Designing a minibinder against a Xenopus gluconokinase

The starting design is a 64-residue minibinder that lays two helices against a probable gluconokinase from Xenopus tropicalis. All structures here are models, and every gain or loss in binding is a computed prediction that no experiment has checked.

Target sequence: MIIVIMGVSGSGKTVVGSQLAKKLGWNFYDADDYHPLENKEKMSQGTPLNDQDRHPWLCELHEIMMREKALGQHVVLACSALKRAYRSTLLTGSTPHWPENYQENDDLSSDTLFVHLHGSLEILSRRLLERKGHFMPRTLLDSQIDTLEPPSAPERFIAIDVDKDISVIVSEIEGEVDRKMMLVKSAQKD

Starting binder: SPLERWIRDFKSALRQVSAQLRQAEREGASEGEIAELRRRVALLRGLIAHRRRRLAEERRRAAQ

Co-folded model of the target and the binder:
């Protein structure tokens, strides 16, 4: 199973994701660790990334998740995943590299739950300004909000308001994971 | 080098899953469990082949 903690800067993706992974005993990945240098330089200058900048990065994350699936591992990924197209690339990757016998269930669609951490601009702005040892230009927050396409049906997602304690957020997500894992155990009876 | 690291990690995963498949076959695991492990092996082999093609392409571009 893969949990993608998504949202704009200031939503708490890394803190929520790392605490959740620790509670579950799951592997944790922060998508920002996997940006090529060119992307990191753009972000440090306050320049927004475009879709061309993101595509190879999203494909790399997809391949990491496919490896973890092949190992039978469960994963928490912290990733902004702001557009439906980005979420689709995380699930399916680069289509032309798949085997001829590609089947619909060979991507990550049935394995993945998106968790959208959302909040008001006021809350997100305040949290961004209060973060110790981390610098993020306000122009990147504004760009991310403009880019955001909230997940919607038929995507597999839950939405969680961040105006509450991190421990409450993590417990809510853990409850959803327990339900999903119970369904997987029932389906394995044959 | 990052692509080389990726290939090493995927080969390690392939060895691990292949060993799990051999153990499941020896222990007489269910047909569904064996089929799932075979799918994982095939997936890892496909990913390694793709990464090898990308590495070879990048080396050709760097030589030009």
């Amino acid at each position: 199973m893969i949990i993608v903690i998504m949202g704009v800067s200031g939503s708490g993706k890394t803190v929520v994701g790392s605490q959740l992974a620790k509670k579950l005993g799951w592997n944790f990945y922060d998508a920002d660790d996997y940006h090529p240098l060119e992307n990191k330089e753009k972000m440090s200058q306050g320049t927004p990334l475009n879709d061309q900048d993101r595509h190879p990065w999203l494909c790399e994350l997809h391949e990491i998740m496919m490896r973890e699936k092949a190992l039978g591992q469960h994963v928490v990924l912290a990733c902004s995943a702001l557009k439906r197209a980005y979420r689709s690339t995380l699930l399916t990757g680069s289509t032309p590299h798949w085997p001829e016998n590609y089947q619909e269930n060979d991507d990550l669609s049935s394995d993945t739950l998106f968790v959208h951490l959302h909040g008001s601009l006021e809350i997100l702005s305040r949290r961004l300004l209060e973060r110790k040892g981390h610098f993020m230009p306000r122009t990147l927050l504004d760009s991310q909000i403009d880019t955001l396409e909230p997940p919607s049906a038929p995507e597999r997602f839950i939405a969680i308001d961040v105006d509450k304690d991190i421990s409450v957020i993590v417990s809510e997500i853990e409850g959803e994971v327990d339900r999903k894992m119970m369904l997987v155990k029932s389906a394995q009876k044959d | 080098s990052p692509l080389e690291r990726w290939i090493r990690d995927f080969k390690s995963a392939l060895r691990q899953v292949s060993a799990q498949l051999r153990q499941a076959e020896r222990e007489g695991a269910s047909e569904g469990e064996i089929a799932e492990l075979r799918r994982r092996v095939a997936l890892l082999r496909g990913l390694i082949a793709h990464r090898r093609r990308r590495l070879a392409e990048e080396r050709r571009r760097a030589a030009q």

The binder sits mainly on the target helix that carries Glu60, Glu63, Met66, Arg67, Ala70 and Leu71. Its first helix contributes Trp6, Phe10, Ala13, Gln16 and Val17, along with a salt bridge from Asp9 to target Arg67. Its second contributes Arg40, Leu43, Leu44, Leu47 and His50, while Arg51 and Arg54 pair with target glutamates. Each step makes a mutation in the binder and is compared with the parent sequence, the best design up to that point.

Step 1. Val17Lys puts a long, charged side chain where valine rests against target Leu71. The mutation is expected to reduce affinity, and the variant cannot be placed on the target with confidence. Lysine's charge is probably a poor match for this nonpolar contact.

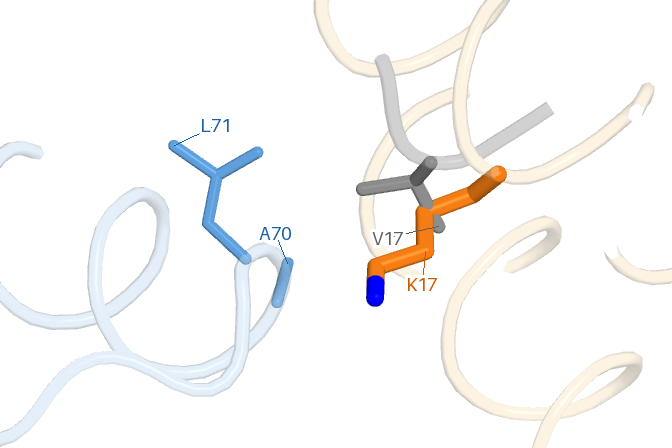
Val17Lys near target Ala70 and Leu71, with the old side chain in gray, the new one in orange and target residues in blue. Each close-up shows one of several predicted models, with close polar atoms joined by dashes; the description keeps to bonds found in a majority of the models.

Step 2. Phe10Gln replaces a ring that lies against target Glu63 and Arg67. This ranks worse, with no dependable binding pose. Even charged residues have nonpolar stems, and a polar amide likely covers them less well than phenylalanine does.

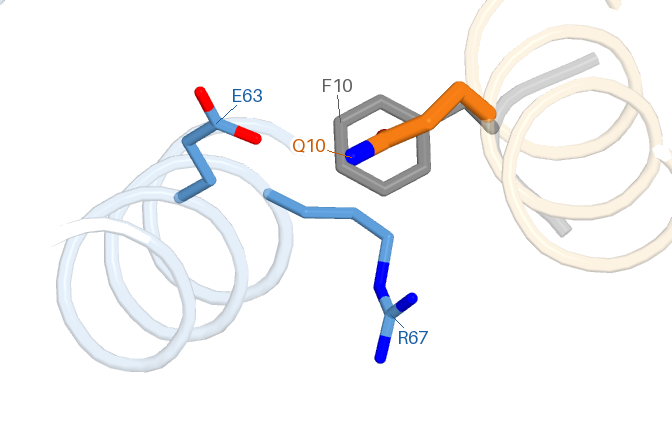
Phe10Gln with target Glu63 and Arg67.

Step 3. Binder Arg51 forms salt bridges with target Glu60 and Glu63, and Arg51Phe exchanges it for an aromatic ring. The exchange is computed to be unfavorable and leaves the pose uncertain. A plausible cause is that phenylalanine offers these carboxylates neither a charge nor a hydrogen bond donor.

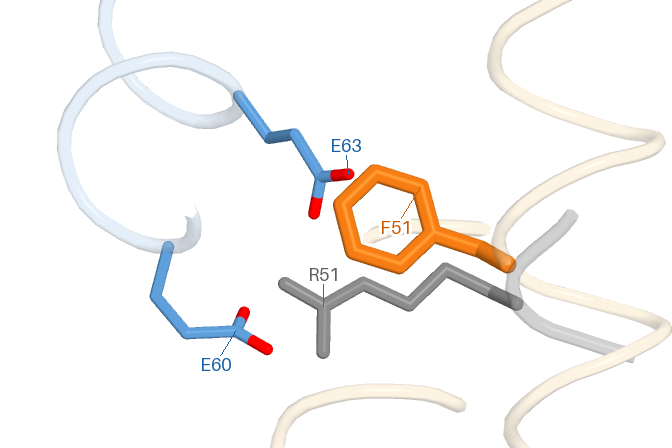
Arg51Phe beside target Glu60 and Glu63.

Step 4. Leu44Gln makes polar a side chain that contacts target Arg67 and Ala70. Affinity is expected to fall, and no reliable complex emerges. The two residues are similar in size, which suggests that leucine's hydrophobic character is what matters.

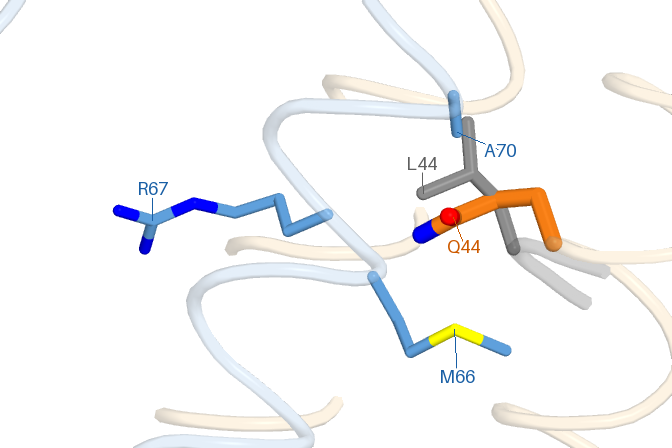
Leu44Gln with target Met66, Arg67 and Ala70.

Step 5. Trp6Glu removes a large ring nestled against target Tyr34 and Glu60. The variant ranks worse, and its placement is unresolved. Glutamate supplies much less packing surface and may also be repelled by target Glu60.

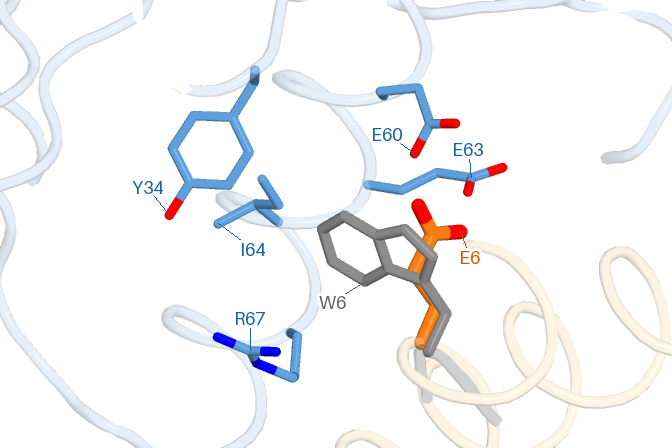
Trp6Glu overlaid on the parent's pose, with target Tyr34, Glu60, Glu63, Ile64 and Arg67.

Step 6. Phe10Leu tries a smaller hydrophobic residue against target Glu63 and Arg67. The ranking is essentially unchanged, so the parent sequence stays. Leucine keeps Arg67 but not Glu63; binder Ala13 and Leu44 also lose Arg67, and binder Leu43 loses target Trp98. Taken with the glutamine result, this suggests that position 10 needs a nonpolar side chain but can do without a ring.

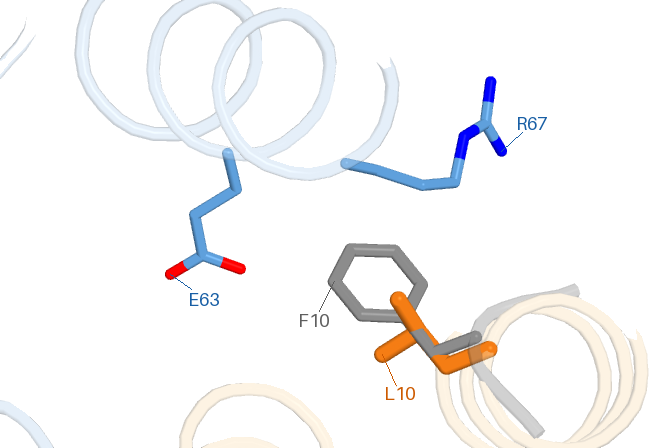
Phe10Leu with target Glu63 and Arg67.

Step 7. Val17Glu brings a negative charge to the contact with target Leu71. It is computed to be unfavorable, and the model finds no convincing pose. Since charges of both signs fare badly, the likely problem is the loss of a compact nonpolar partner for the leucine.

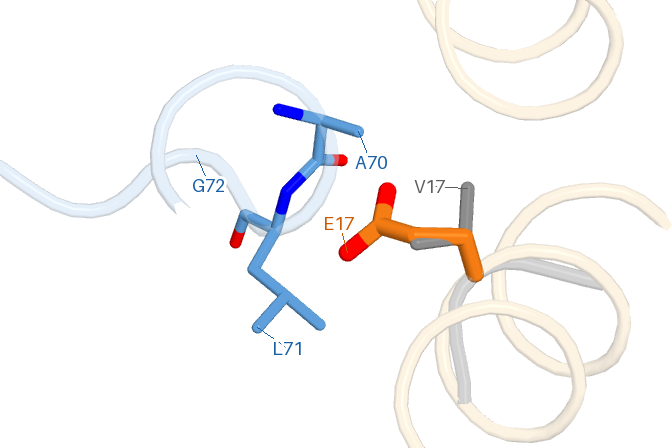
Val17Glu overlaid on the parent's pose, near target Ala70, Leu71 and Gly72.

Step 8. Leu47Val shortens a side chain that touches target Glu63 and Trp98. This is expected to reduce affinity, and the docking becomes uncertain. Valine may lack the reach, and its branching next to the backbone also suits a helix less well.

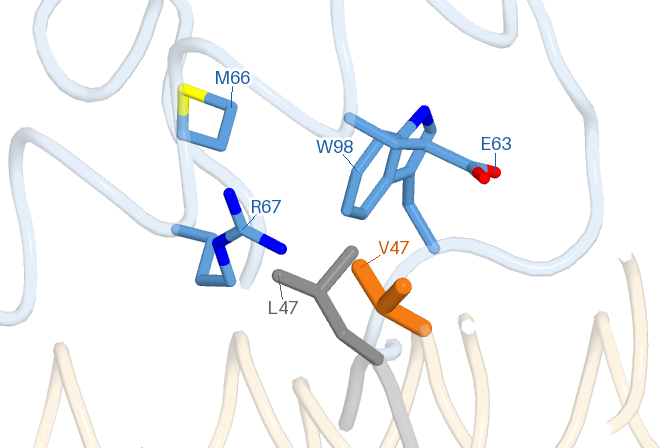
Leu47Val among target Glu63, Met66, Arg67 and Trp98.

Step 9. Arg40Lys keeps the positive charge on a residue that leans on target Ala70. The mutation is computed to be about neutral and is not carried forward. Lysine preserves the Ala70 contact, although binder Leu43 parts from target Trp98. Either long, basic side chain appears to serve.

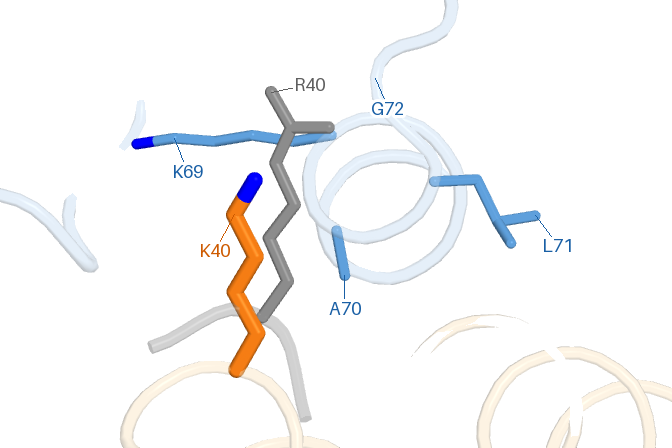
Arg40Lys beside target Lys69, Ala70, Leu71 and Gly72.

Step 10. Arg40Met places a long but uncharged side chain at the same contact with target Ala70. It ranks worse and yields no trustworthy pose. As lysine is tolerated, positive charge seems to matter, perhaps because the target helix ends here and a helix's C-terminal end carries partial negative charge.

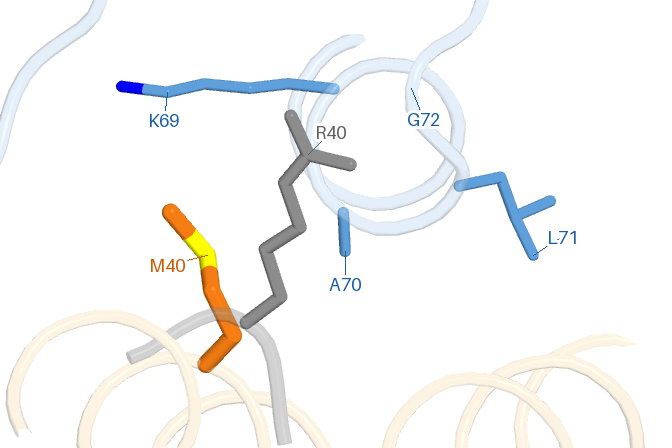
Arg40Met beside target Lys69, Ala70, Leu71 and Gly72.

Step 11. Arg52Glu reverses the charge of a second-helix residue that has no persistent contact with the target. The mutation is expected to enhance affinity greatly, and the variant becomes the parent sequence. Glu52 also stays clear of the target, but the binder shifts. Its Arg5 now forms a salt bridge with target Glu60, Trp6 reaches Cys59, and Phe10 reaches Met66. Meanwhile binder Ala13 loses target Arg67, and Leu43 loses Met66 and Trp98. No direct contact explains the shift. One possibility is that glutamate eases repulsion in an arginine-rich stretch and steadies the helix.

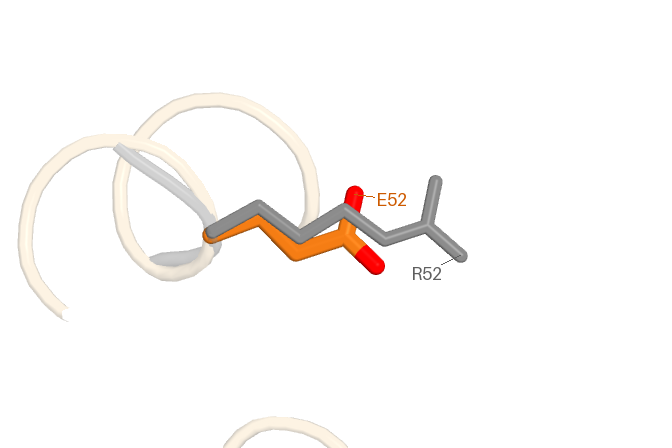
Arg52Glu, with the earlier binder overlaid on the variant's pose and no target residue near enough to draw.

Step 12. Ala13Gly deletes a methyl group that, in the shifted pose, touches target Leu71. The result ranks far worse, without a credible pose. Glycine probably costs both a snug contact and some stability in the first helix.

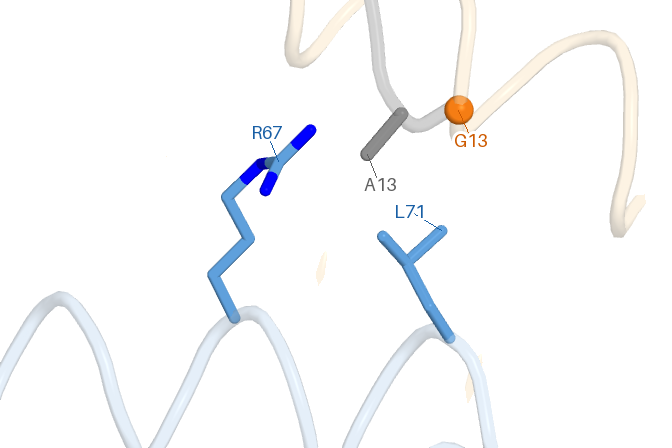
Ala13Gly with target Arg67 and Leu71.

Step 13. Arg51Tyr replaces an arginine whose salt bridge is now with target Glu63 alone. Little change in affinity is expected, and arginine is retained. Tyrosine lies against Glu63 and hydrogen-bonds to it. The pose moves, bringing binder Leu47 onto target Trp98 and taking binder Leu43 off target Lys69. The hydroxyl may explain why tyrosine is tolerated where phenylalanine is not, though the two are tried in different parent sequences.

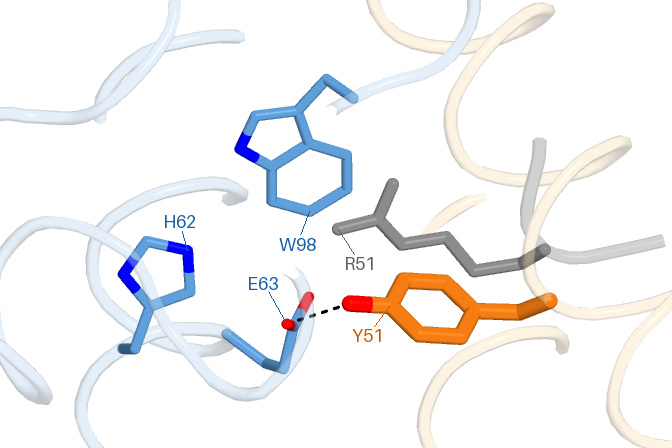
Arg51Tyr with target His62, Glu63 and Trp98.

Step 14. Leu43Lys adds a charge where leucine now rests on target Lys69 and Ala70. It ranks about level with the parent sequence, which is kept. The new lysine hydrogen-bonds to the backbone of target Asn105 but sits near the like charge of Lys69. Binder Phe10 loses target Glu63, and binder Arg40 loses Ala70 and Gly72. The gain and the costs may roughly cancel.

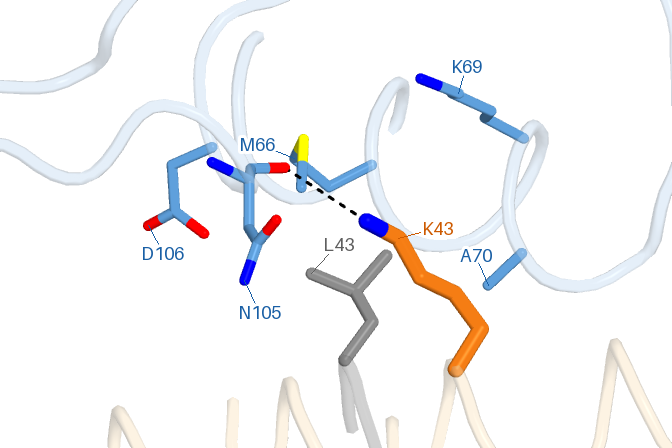
Leu43Lys among target Met66, Lys69, Ala70, Asn105 and Asp106.

Step 15. Val17Tyr sets a bulky aromatic residue where valine meets target Leu71. This is computed to be strongly unfavorable, and the binder has no well-defined placement. Tyrosine, lysine and glutamate are all longer and more polar than valine, so the site probably suits something small and hydrophobic.

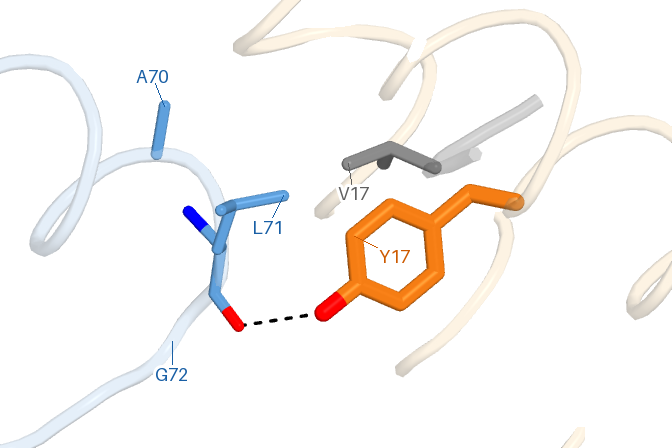
Val17Tyr near target Ala70, Leu71 and Gly72.

Step 16. Pro2Met changes a residue at the start of the first helix that makes no lasting target contact. The mutation is computed to be favorable and joins Arg52Glu in the parent sequence. Methionine settles against target Pro56, so its flexible, nonpolar side chain likely helps by extending the interface.

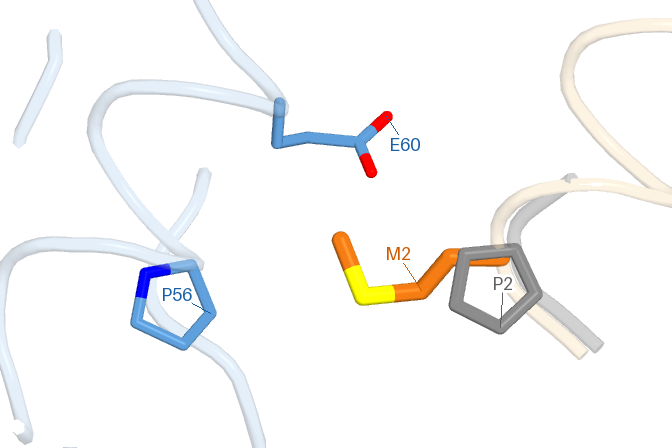
Pro2Met with target Pro56 and Glu60.

Step 17. His50Ser trims a ring that at this point contacts target Trp98. The variant ranks better and becomes the parent sequence. Serine has no stable target contact, but binder Arg51 gains a salt bridge with target Asp106. Removing the ring may let this part of the helix sit more comfortably, though the link is indirect.

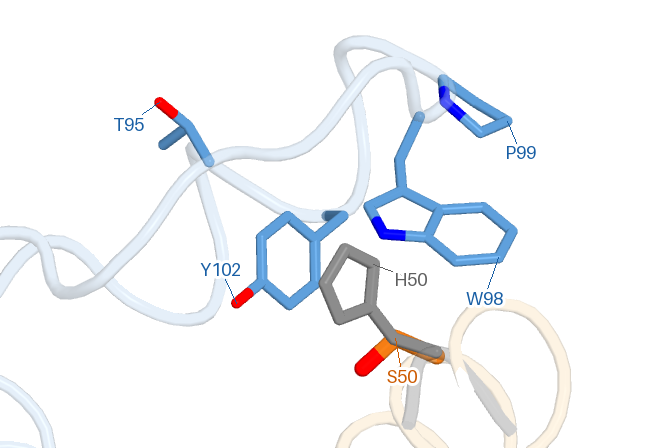
His50Ser near target Thr95, Trp98, Pro99 and Tyr102.

Step 18. Ser50Gly removes the remaining side chain at this position, where serine does not consistently touch the target. Affinity is expected to drop, so serine stays. Glycine makes no lasting contact either, leaving the result unexplained by the interface; its flexibility may loosen the helix next to binder Arg51.

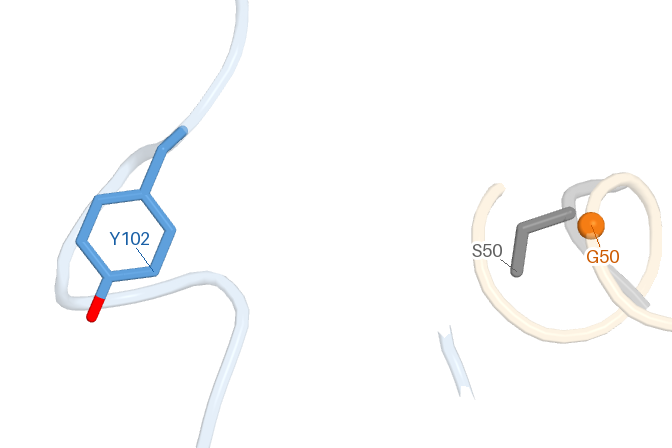
Ser50Gly near target Tyr102.

The best design carries Pro2Met, His50Ser and Arg52Glu. It ranks far better than the start, and its interface is predicted with confidence.

Final binder: SMLERWIRDFKSALRQVSAQLRQAEREGASEGEIAELRRRVALLRGLIASRERRLAEERRRAAQ

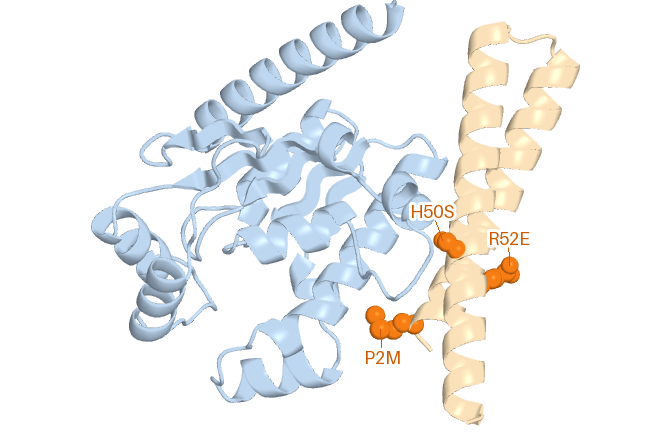
The final complex, with the target in pale blue, the binder in pale orange and the side chains that differ from the start as orange spheres.

Against this target, the predictions favor nonpolar packing along the helix from Pro56 to Leu71. Binder Met2 covers target Pro56, and the large ring of Trp6 lies over Cys59, Glu60 and Glu63, with a hydrogen bond to Glu60. Position 10 needs a sizable hydrophobic residue, such as the phenylalanine that spans target Glu63, Met66 and Arg67. Small, nonpolar Ala13 and Val17 meet target Leu71 alongside Gln16, while leucines at 44 and 47 cover target Ala70 and Met66. Position 43 is more forgiving and accepts leucine or lysine.

Around this core, the predictions favor a basic residue at binder position 40 and a partner for the target's acidic residues at 51, where arginine pairs with Glu63 and Asp106 and tyrosine is tolerated. Binder Arg5 pairs with target Glu60. Away from direct contact, serine at 50 and glutamate at 52 are preferred. The changes to avoid are charge or bulk at 17, glutamine at 10 or 44, glutamate at 6, valine at 47, methionine at 40, phenylalanine at 51, and glycine at 13 or 50.